Editing a nanobody against a bdelloid glutathione transferase

The target was a glutathione transferase from Bdelloidea, or possibly one domain of it: MSTYKLYYFNGRGRAEISRLIFAAAGQKFHDIRYEESEWPTHKTEMPLGQIPVLEINGFKLPQSISIARYLAKEFHLAGKNNLEQAKVDAVADTLTDLINKFAPILWEEEDENKKKEGINKFMTEELPKHLKNLETLGHSYSDGGHFFVGNNLTWVDLYVYDMAQNLLEIDGNLFNQYPWLKANRKEVEKQPRIAAYLKSRPITPY

The starting binder was this nanobody, numbered sequentially along its chain: QVQLQESGGGLVQPGGSLRLSCAASGTISLIIRMGWYRQAPGKERELVASIANNLPPQYAESVEGRFTISRDNVKNTLYLQMNSLKPEDTAMYYCRDNYGKSWGQGTQVTVSS

The two are predicted to dock like this:
């Protein structure tokens, strides 16, 4: 029986995809959440001086997406065969392209005027092509339902679900123009273990 | 830079009510998420209520049903209505832009019998 410890801050951020994968699998783990003030004393304990880190029976695995893929394979949430896994990775990489565009604006920009202008420009000029690309993959890779790949939940459904929360906080009606993504979000929320986790998880600033 | 100033704290008996205010120097509607935090003596700050522009408010379990967070974009103010106050609600209360980095001086709430 493996012992899992997930190290992160007290927030969703880059760790929540792993928490959602644990929840979907019904797998218990140690959810370790540092306050920012205590993080400097723990930084040298981590392989790359960064979190999230997953500790598996004492081995520390860094990098949020590597952690997510490891857990997804362990819990059969990564696709049934090589082609399905490639489709799952294509969705993940498409979402990562989107995240790389919004993170500097939403998470890193400190100047209020630049942040406001950047958010507006991102929402109107950049975001639509990424959401259209995700819908294209959903329509192409799904077997007629509303999971991204085949007819089963995979970790990319959880990844898209979690990252979309950040966009929906900006515009709660965003997915009215993206009906497949809206249906995908509802399908994730229907998963009993996910629904239970979403109800019980702590409120956090991010 | 938005500056936030907390007010409305005070001494109140158990079961009483207080309304905290957080006045902003900038446009509050441009702040995607705001929250009320509290820090009791010897404890870490905890988020007790959070509000985002287009989503329902969220609350810590310890205050659910007793506290209500709201924002008034006309008055440029964030509020925390605190009802059915308990001694364990005694703390310094702070408002904050959840993406910001700075804290104000806070407002003291003391609930004593």
């Amino acid at each position: 029986m493996s012992t899992y410890k997930l190290y992160y801050f007290n927030g969703r951020g880059r760790a929540e995809i792993s928490r959602l994968i644990f929840a979907a699998a019904g797998q218990k783990f140690h959810d370790i959440r540092y306050e920012e003030s205590e993080w400097p004393t723990h930084k040298t304990e981590m392989p790359l001086g960064q979190i999230p880190v997953l500790e598996i029976n004492g081995f520390k695995l860094p990098q949020s997406i590597s952690i997510a893929r490891y857990l997804a394979k362990e819990f059969h949430l990564a696709g049934k065969n090589n082609l399905e896994q490639a489709k799952v990775d294509a969705v993940a990489d498409t979402l990562t392209d989107l995240i790389n565009k919004f993170a500097p604006i939403l998470w890193e920009e400190e100047d209020e005027n630049k942040k406001k202008e950047g958010i507006n420009k991102f929402m109107t000029e950049e975001l639509p092509k990424h959401l259209k690309n995700l819908e294209t993959l959903g329509h192409s890779y799904s077997d007629g339902g509303h999971f991204f790949v085949g007819n089963n939940l995979t970790w990319v459904d959880l990844y898209v679900y979690d990252m979309a929360q950040n966009l929906l906080e900006i515009d709660g009606n965003l997915f009215n123009q993206y009906p497949w993504l809206k249906a995908n979000r509802k399908e994730v929320e229907k998963q009993p273990r996910i629904a239970a986790y979403l109800k019980s998880r702590p409120i956090t600033p991010y | 830079q938005v500056q936030l100033q907390e007010s409305g704290g005070g001494l109140v008996q158990p079961g009483g009510s207080l309304r905290l205010s957080c006045a902003a120097s900038g446009t509050i509607s441009l702040i995607i998420r705001m929250g009320w935090y509290r820090q009791a003596p010897g404890k870490e700050r905890e988020l007790v209520a959070s509000i985002a522009n287009n989503l329902p408010p969220q609350y810590a379990e310890s205050v659910e049903g007793r506290f209500t967070i709201s924002r008034d974009n006309v008055k440029n103010t964030l509020y925390l209505q605190m009802n059915s106050l308990k001694p364990e609600d005694t703390a310094m209360y702070y408002c904050r832009d959840n993406y910001g980095k700075s804290w104000g001086q806070g407002t003291q709430v003391t609930v004593s019998s």

All structures and binding effects here were computed, and only experiments could confirm them.

1. The first design combined L55M and Y59Q in the binder's CDR2 and was predicted to improve binding. L55 had rested against the target's E169, whereas the more flexible methionine only grazed E169 and Q165. Position 59 stayed at the fringe of the target's I203. Elsewhere, the binder's E44 gained a hydrogen bond to the target's S37, and the binder's N54 settled against the target's G172. These indirect gains may have helped, though neither edit could be credited alone. Both were kept, making this the current lead.

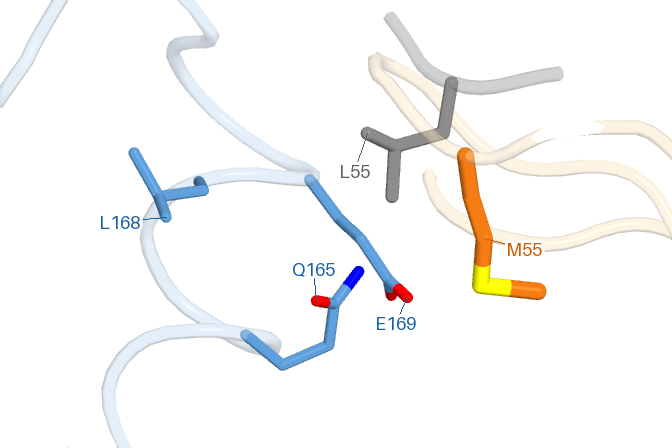
L55M beside the target's Q165, L168 and E169, with the old side chain in gray, the new one in orange and target residues in blue. Throughout, dashed lines are the polar contacts of just the one model drawn; the discussion ignores those that don't recur across predictions.

2. N98R, in CDR3, was predicted to impair binding severely. The binder's N98 had lain against the target's P205 and hydrogen-bonded to its backbone. With arginine, the model gave no trustworthy placement, so the new contacts could not be read. A long, charged side chain may have been hard to fit beside the proline, but that remained a guess. The edit was dropped.

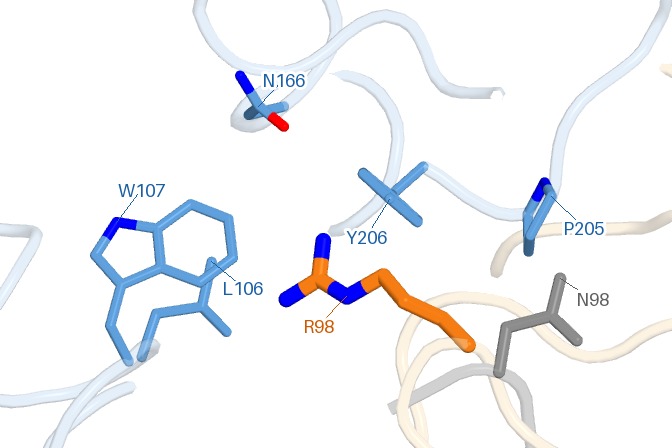
N98R with the target's L106, W107, N166, P205 and Y206.

3. The design with Y99I, one step along CDR3, scored below the current lead. The binder's tyrosine had lain against the target's L106 and W107. Isoleucine kept L106 but lost W107, instead touching K115 and bonding to it through its own backbone. The binder's D97 gained a salt bridge to the target's K116, while the binder's I32 and Y37 lost their respective contacts with the target's E169 and P205. A smaller, branched side chain apparently could not replace the broad ring, and Y99 stayed.

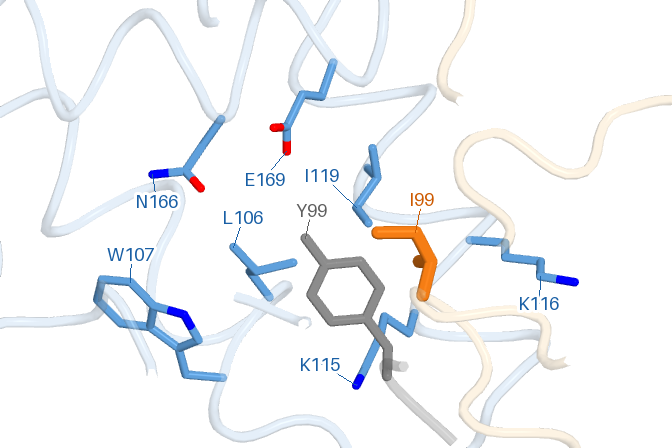
Y99I among the target's L106, W107, K115, K116, I119, N166 and E169.

4. N98L was predicted to stabilize the complex. Leucine gave up the asparagine's hydrogen bond to the backbone of the target's P205 but stayed against the proline. The binder's neighboring Y99 gained a hydrogen bond to the target's E169, although the binder's Y37 lost touch with P205. A moderately sized nonpolar side chain probably suited the proline ring better than an amide or a long cation, and the lost bond proved dispensable. This design became the current lead.

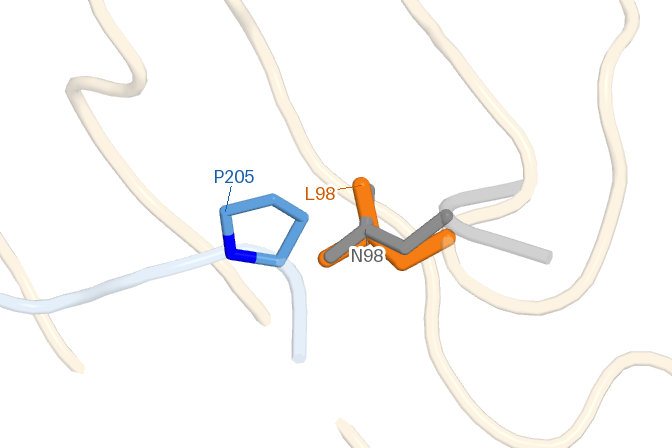
N98L next to the target's P205.

5. With L30K in CDR1, the design ranked worse. Both leucine and lysine made only glancing contact with the target's K116, and the binder's Y99 lost its hydrogen bond to the target's E169. Placing one lysine near another may have been unfavorable, but such faint contact explained little. L30 was retained.

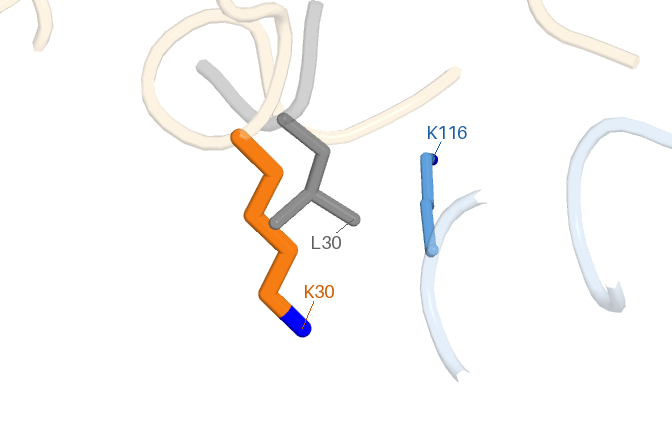
L30K near the target's K116.

6. Pairing Y99I with G100Q in CDR3 gave a design that scored far below the current lead. The binder's Y99 had touched the target's L106 and W107 and hydrogen-bonded to N166 and E169. Isoleucine lost all of these, holding only to K115. The binder's G100 had skimmed K115, while glutamine leaned against the target's E112. Y99I had already been unfavorable alone, and replacing a flexible glycine may have added strain to the loop. Neither edit was kept.

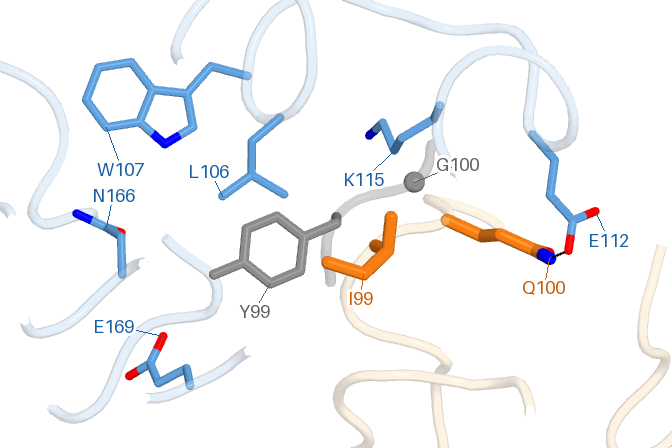
Y99I and G100Q with the target's L106, W107, E112, K115, N166 and E169.

7. N53S, in CDR2, was predicted to bind worse. The binder's asparagine had just reached the target's E169, and serine brushed L168, E169, I170 and G172 without engaging any firmly. In the framework, the binder's A60 lost contact with the target's I203. The local contacts offered no clear explanation, though asparagine may have helped shape the loop. The current lead stood.

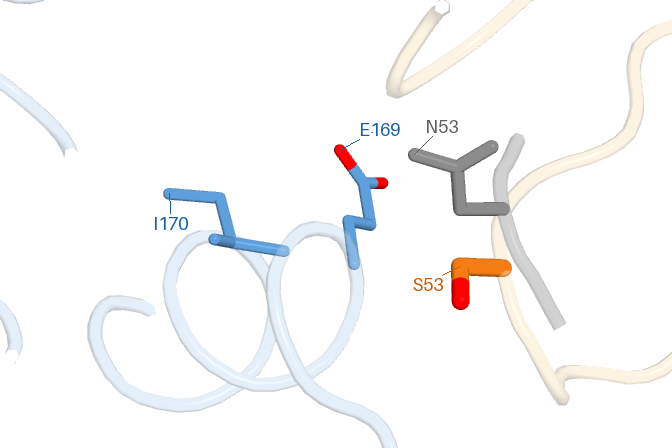
N53S beside the target's E169 and I170.

8. R33Q in CDR1, together with the reversion L98N, was predicted to destabilize the complex greatly. The binder's R33 had hydrogen-bonded to the backbone of the target's T204 and P205, despite lying near the target's similarly positive R12. Glutamine removed that charge pairing, kept the P205 bond and added one to the target's E169, but lost T204. Position 98 still touched P205. Design 4 had shown that the reversion carried a cost, and losing arginine's reach and charge plausibly added to it. Both edits were discarded.

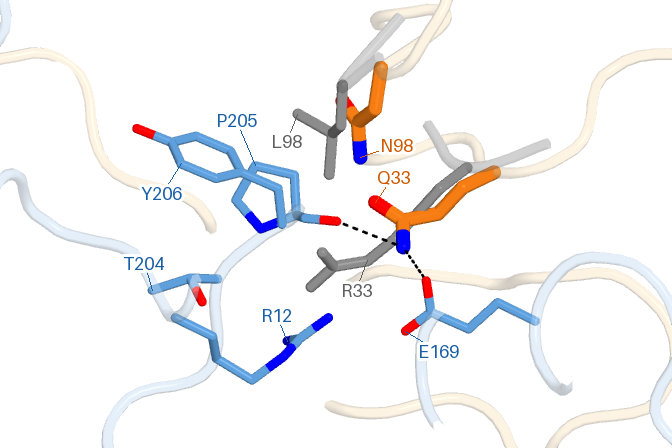
R33Q and L98N with the target's R12, E169, T204, P205 and Y206.

9. The design carrying R33S and M55L ranked far worse. The binder's short S33 no longer bonded to the backbone of the target's T204 and P205, and only grazed E169. Leucine at 55 kept the methionine's contacts with the target's L168 and E169 and added G172, while the binder's Q58 slipped off the target's I203. The vanished arginine bonds were the likelier cause, although the edits were not tested separately. Neither was carried forward.

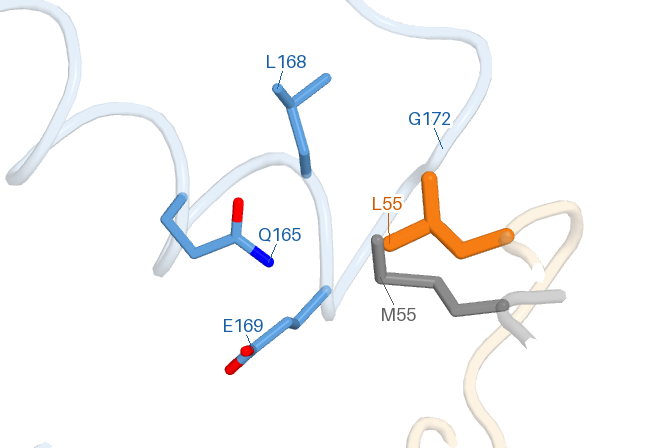
M55L beside the target's Q165, L168, E169 and G172.

10. N53Y combined with L98N was predicted to bind much worse. In the current lead, the binder's N53 lightly touched the target's E169, and its L98 sat against the target's P205. The edited binder could not be positioned reliably, leaving the new contacts unknown. A bulky ring at 53 may have disturbed CDR2 on top of the cost of losing leucine, but no structure could confirm it. The pair was set aside.

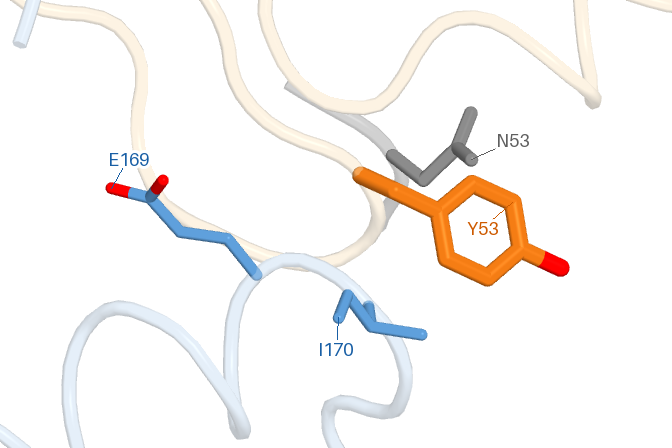
N53Y near the target's E169 and I170.

11. Y99R was predicted to impair binding. Arginine remained near the target's L106, W107 and N166, but only loosely, and the tyrosine's hydrogen bonds to the target's K115, N166 and E169 disappeared. The binder's E44 also lost contact with the target's E35. As with isoleucine, the result suggested that this site preferred a broad aromatic face, which a flexible, charged chain could not supply. Tyrosine remained.

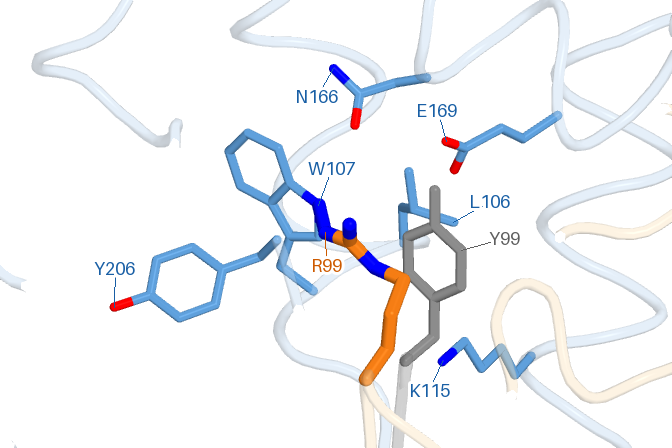
Y99R among the target's L106, W107, K115, N166, E169 and Y206.

12. S50N in CDR2, made with Y99E, scored below the current lead. Position 50 stayed peripheral, adding a faint touch of the target's T204 to that of I203. The binder's E99 formed a salt bridge with the target's K115 but abandoned L106, W107, N166 and E169. CDR2 gained contacts around the target's G172 and N173, while the binder's R33 lost its bond to the target's T204 and the binder's L98 left P205. An exposed salt bridge was probably poor payment for the ring, and neither edit was adopted.

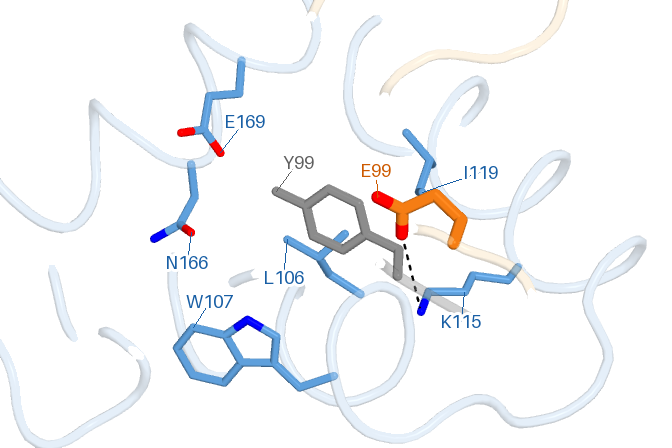
Y99E with the target's L106, W107, K115, I119, N166 and E169.

13. M55G with Y99K was predicted to destabilize the complex. Lacking a side chain, the binder's G55 lost the methionine's hold on the target's L168 and E169. The binder's K99 lost the tyrosine's contacts and brought its positive charge near the target's R12. The binder's R33 also let go of the backbone of the target's T204 and P205. Either edit could have been responsible, and the current lead was unchanged.

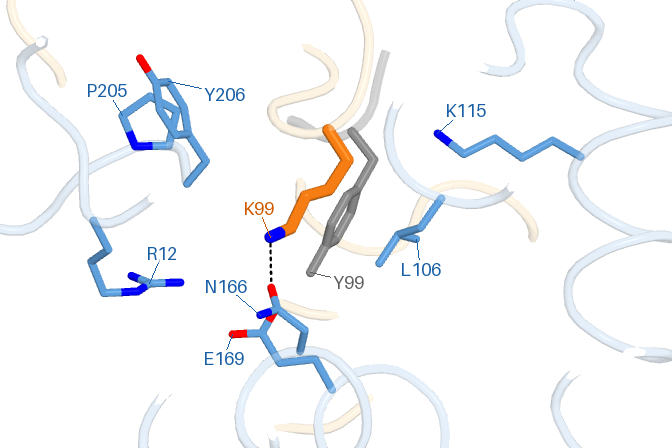
Y99K with the target's R12, L106, K115, N166, E169, P205 and Y206.

14. The design with I32Y in CDR1 and Q59H in CDR2 ranked better. The binder's I32 had touched the target's E169 and I170. Tyrosine kept I170, reached I119 and hydrogen-bonded to N120, its ring suiting the isoleucines and its hydroxyl suiting the amide. Histidine at 59, like glutamine, only skimmed the target's I203. The binder's D97 gained a salt bridge to the target's K116, and CDR2 added contacts at the target's G172 and N173. Meanwhile, the binder's Y99 lost its bonds to the target's K115 and E169 and now lay against L106, I119 and I170. The contacts pointed to Y32 as the likelier contributor, without isolating it. Both edits entered the current lead.

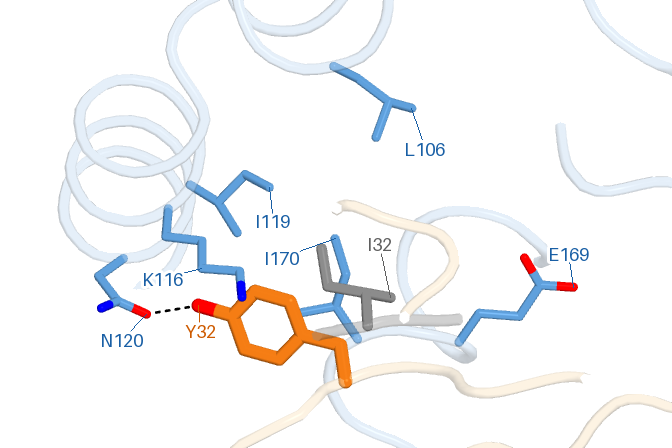
I32Y among the target's L106, K116, I119, N120, E169 and I170.

15. N54S in CDR2 and G100N in CDR3 together were predicted to impair binding sharply. The binder's N54 had met the target's G172 and N173, whereas serine reached only G172. Asparagine at 100 pressed more closely on the target's E112 than glycine had, and the binder's Y99 regained its backbone bond to the target's K115. These modest shifts hardly explained so large a drop, though lost glycine flexibility was again a possibility. Both edits were dropped.

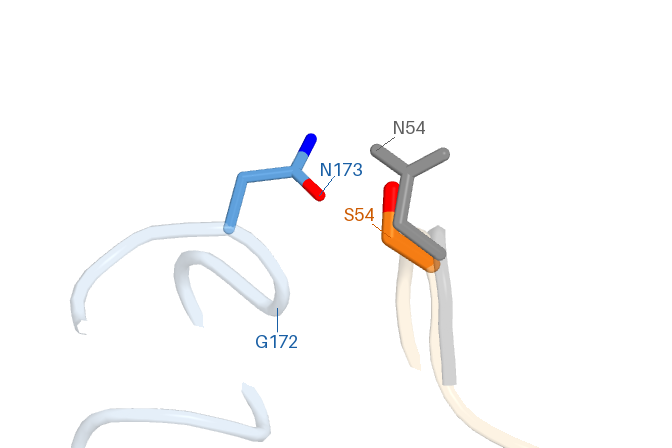
N54S beside the target's G172 and N173.

16. The reversions Y32I and M55L scored below the current lead. The binder's I32 kept the target's I170 but lost I119 and the hydrogen bond to N120. Leucine at 55 retained the target's L168 and G172 and added E169, while the binder's N54 lost G172. This fitted the idea that tyrosine's reach mattered, although position 55 may have shared the cost. Y32 and M55 stayed.

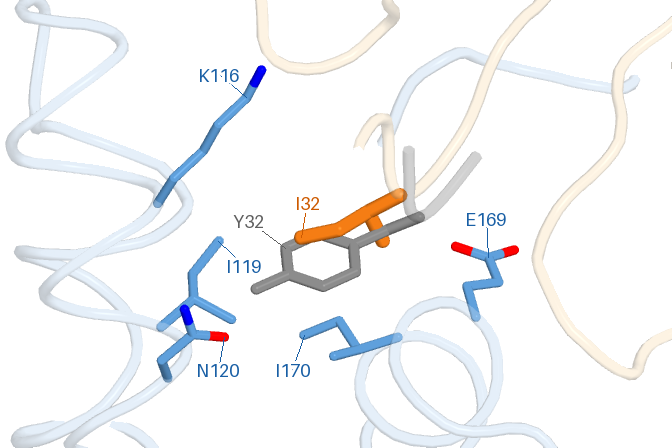
Y32I with the target's K116, I119, N120, E169 and I170.

17. Y32R with Y99D ranked far worse. The binder's R32 held only the target's I170, giving up I119 and N120. The binder's D99 left the target's L106, I119 and I170 for faint contacts with E112 and K115, and the binder's R33 lost its bond to the target's T204. Exchanging both rings for charged side chains probably left the nonpolar patch poorly covered. Neither edit was retained.

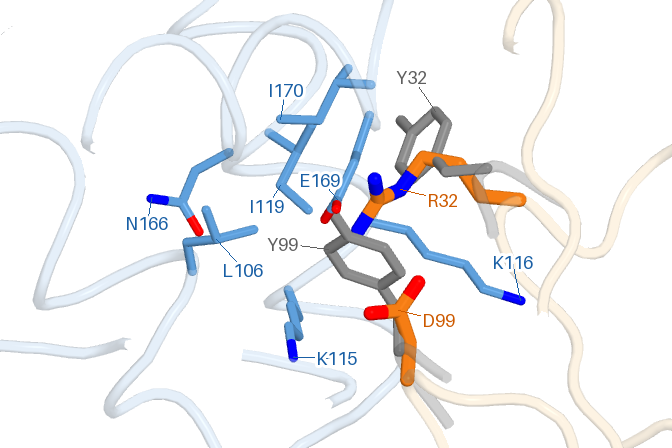
Y99D and Y32R with the target's L106, K115, K116, I119, N166, E169 and I170.

18. R33T, paired with K101M in CDR3, was predicted to bind far worse. The binder's R33 had formed a salt bridge with the target's E169 while bonding to the backbone of T204 and P205. Threonine managed only a hydrogen bond to the E169 backbone. The binder's K101 had hovered near the target's E110 and E112; methionine bonded to E112 through its own backbone but offered no complementary charge. Both edits removed a positive charge near glutamate, with the arginine probably the greater loss, and both were discarded.

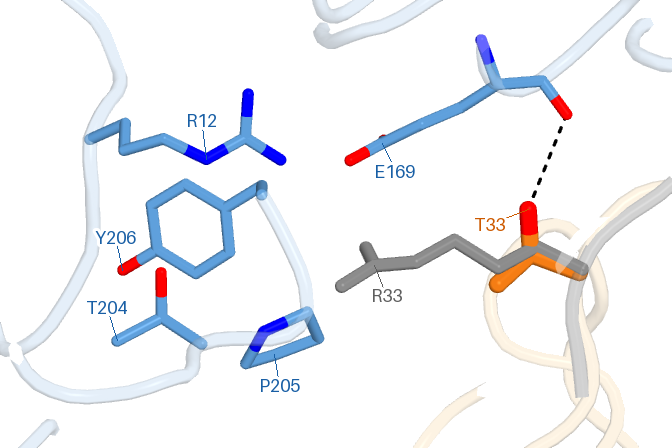
R33T with the target's R12, E169, T204, P205 and Y206.

The best overall was design 14, which differed from the start by I32Y, L55M, Y59H and N98L. It was predicted to bind far better than the starting nanobody, with a confidently modelled interface.

Its sequence was: QVQLQESGGGLVQPGGSLRLSCAASGTISLIYRMGWYRQAPGKERELVASIANNMPPQHAESVEGRFTISRDNVKNTLYLQMNSLKPEDTAMYYCRDLYGKSWGQGTQVTVSS

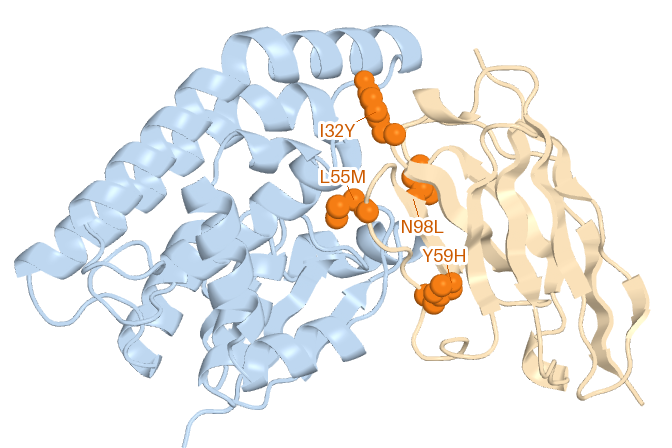
The final complex, with the target in pale blue, the binder in pale orange and the side chains that differ from the start as orange spheres.

The predictions favored aromatic cover for the target's helical patch of L106, I119 and I170, supplied by the binder's Y32 and Y99, with Y32 also bonding to the target's N120. Every design that replaced Y99 ranked worse, whether the substitute was nonpolar, positive or negative. They also favored a long, positive hydrogen-bond donor at binder position 33, linking the target's E169 to the backbone of T204 and P205. All designs that shortened this arginine ranked far worse despite its proximity to the target's R12, although each carried a second edit.

Around that core, the predictions favored leucine over asparagine or arginine at binder position 98, near the target's P205. The best design also set the binder's framework L47 against the target's I203 to P205, its N54 and M55 against the target's stretch from L168 to N173, and its D97 opposite the target's K116. Position 59 remained peripheral, with no clear preference. The results argued against charges in place of the tyrosines, lysine at binder position 30 and serine at 53, and more tentatively against replacing the binder's G100. Above all, they favored preserving the rings and the arginine's reach over adding polar contacts at their expense.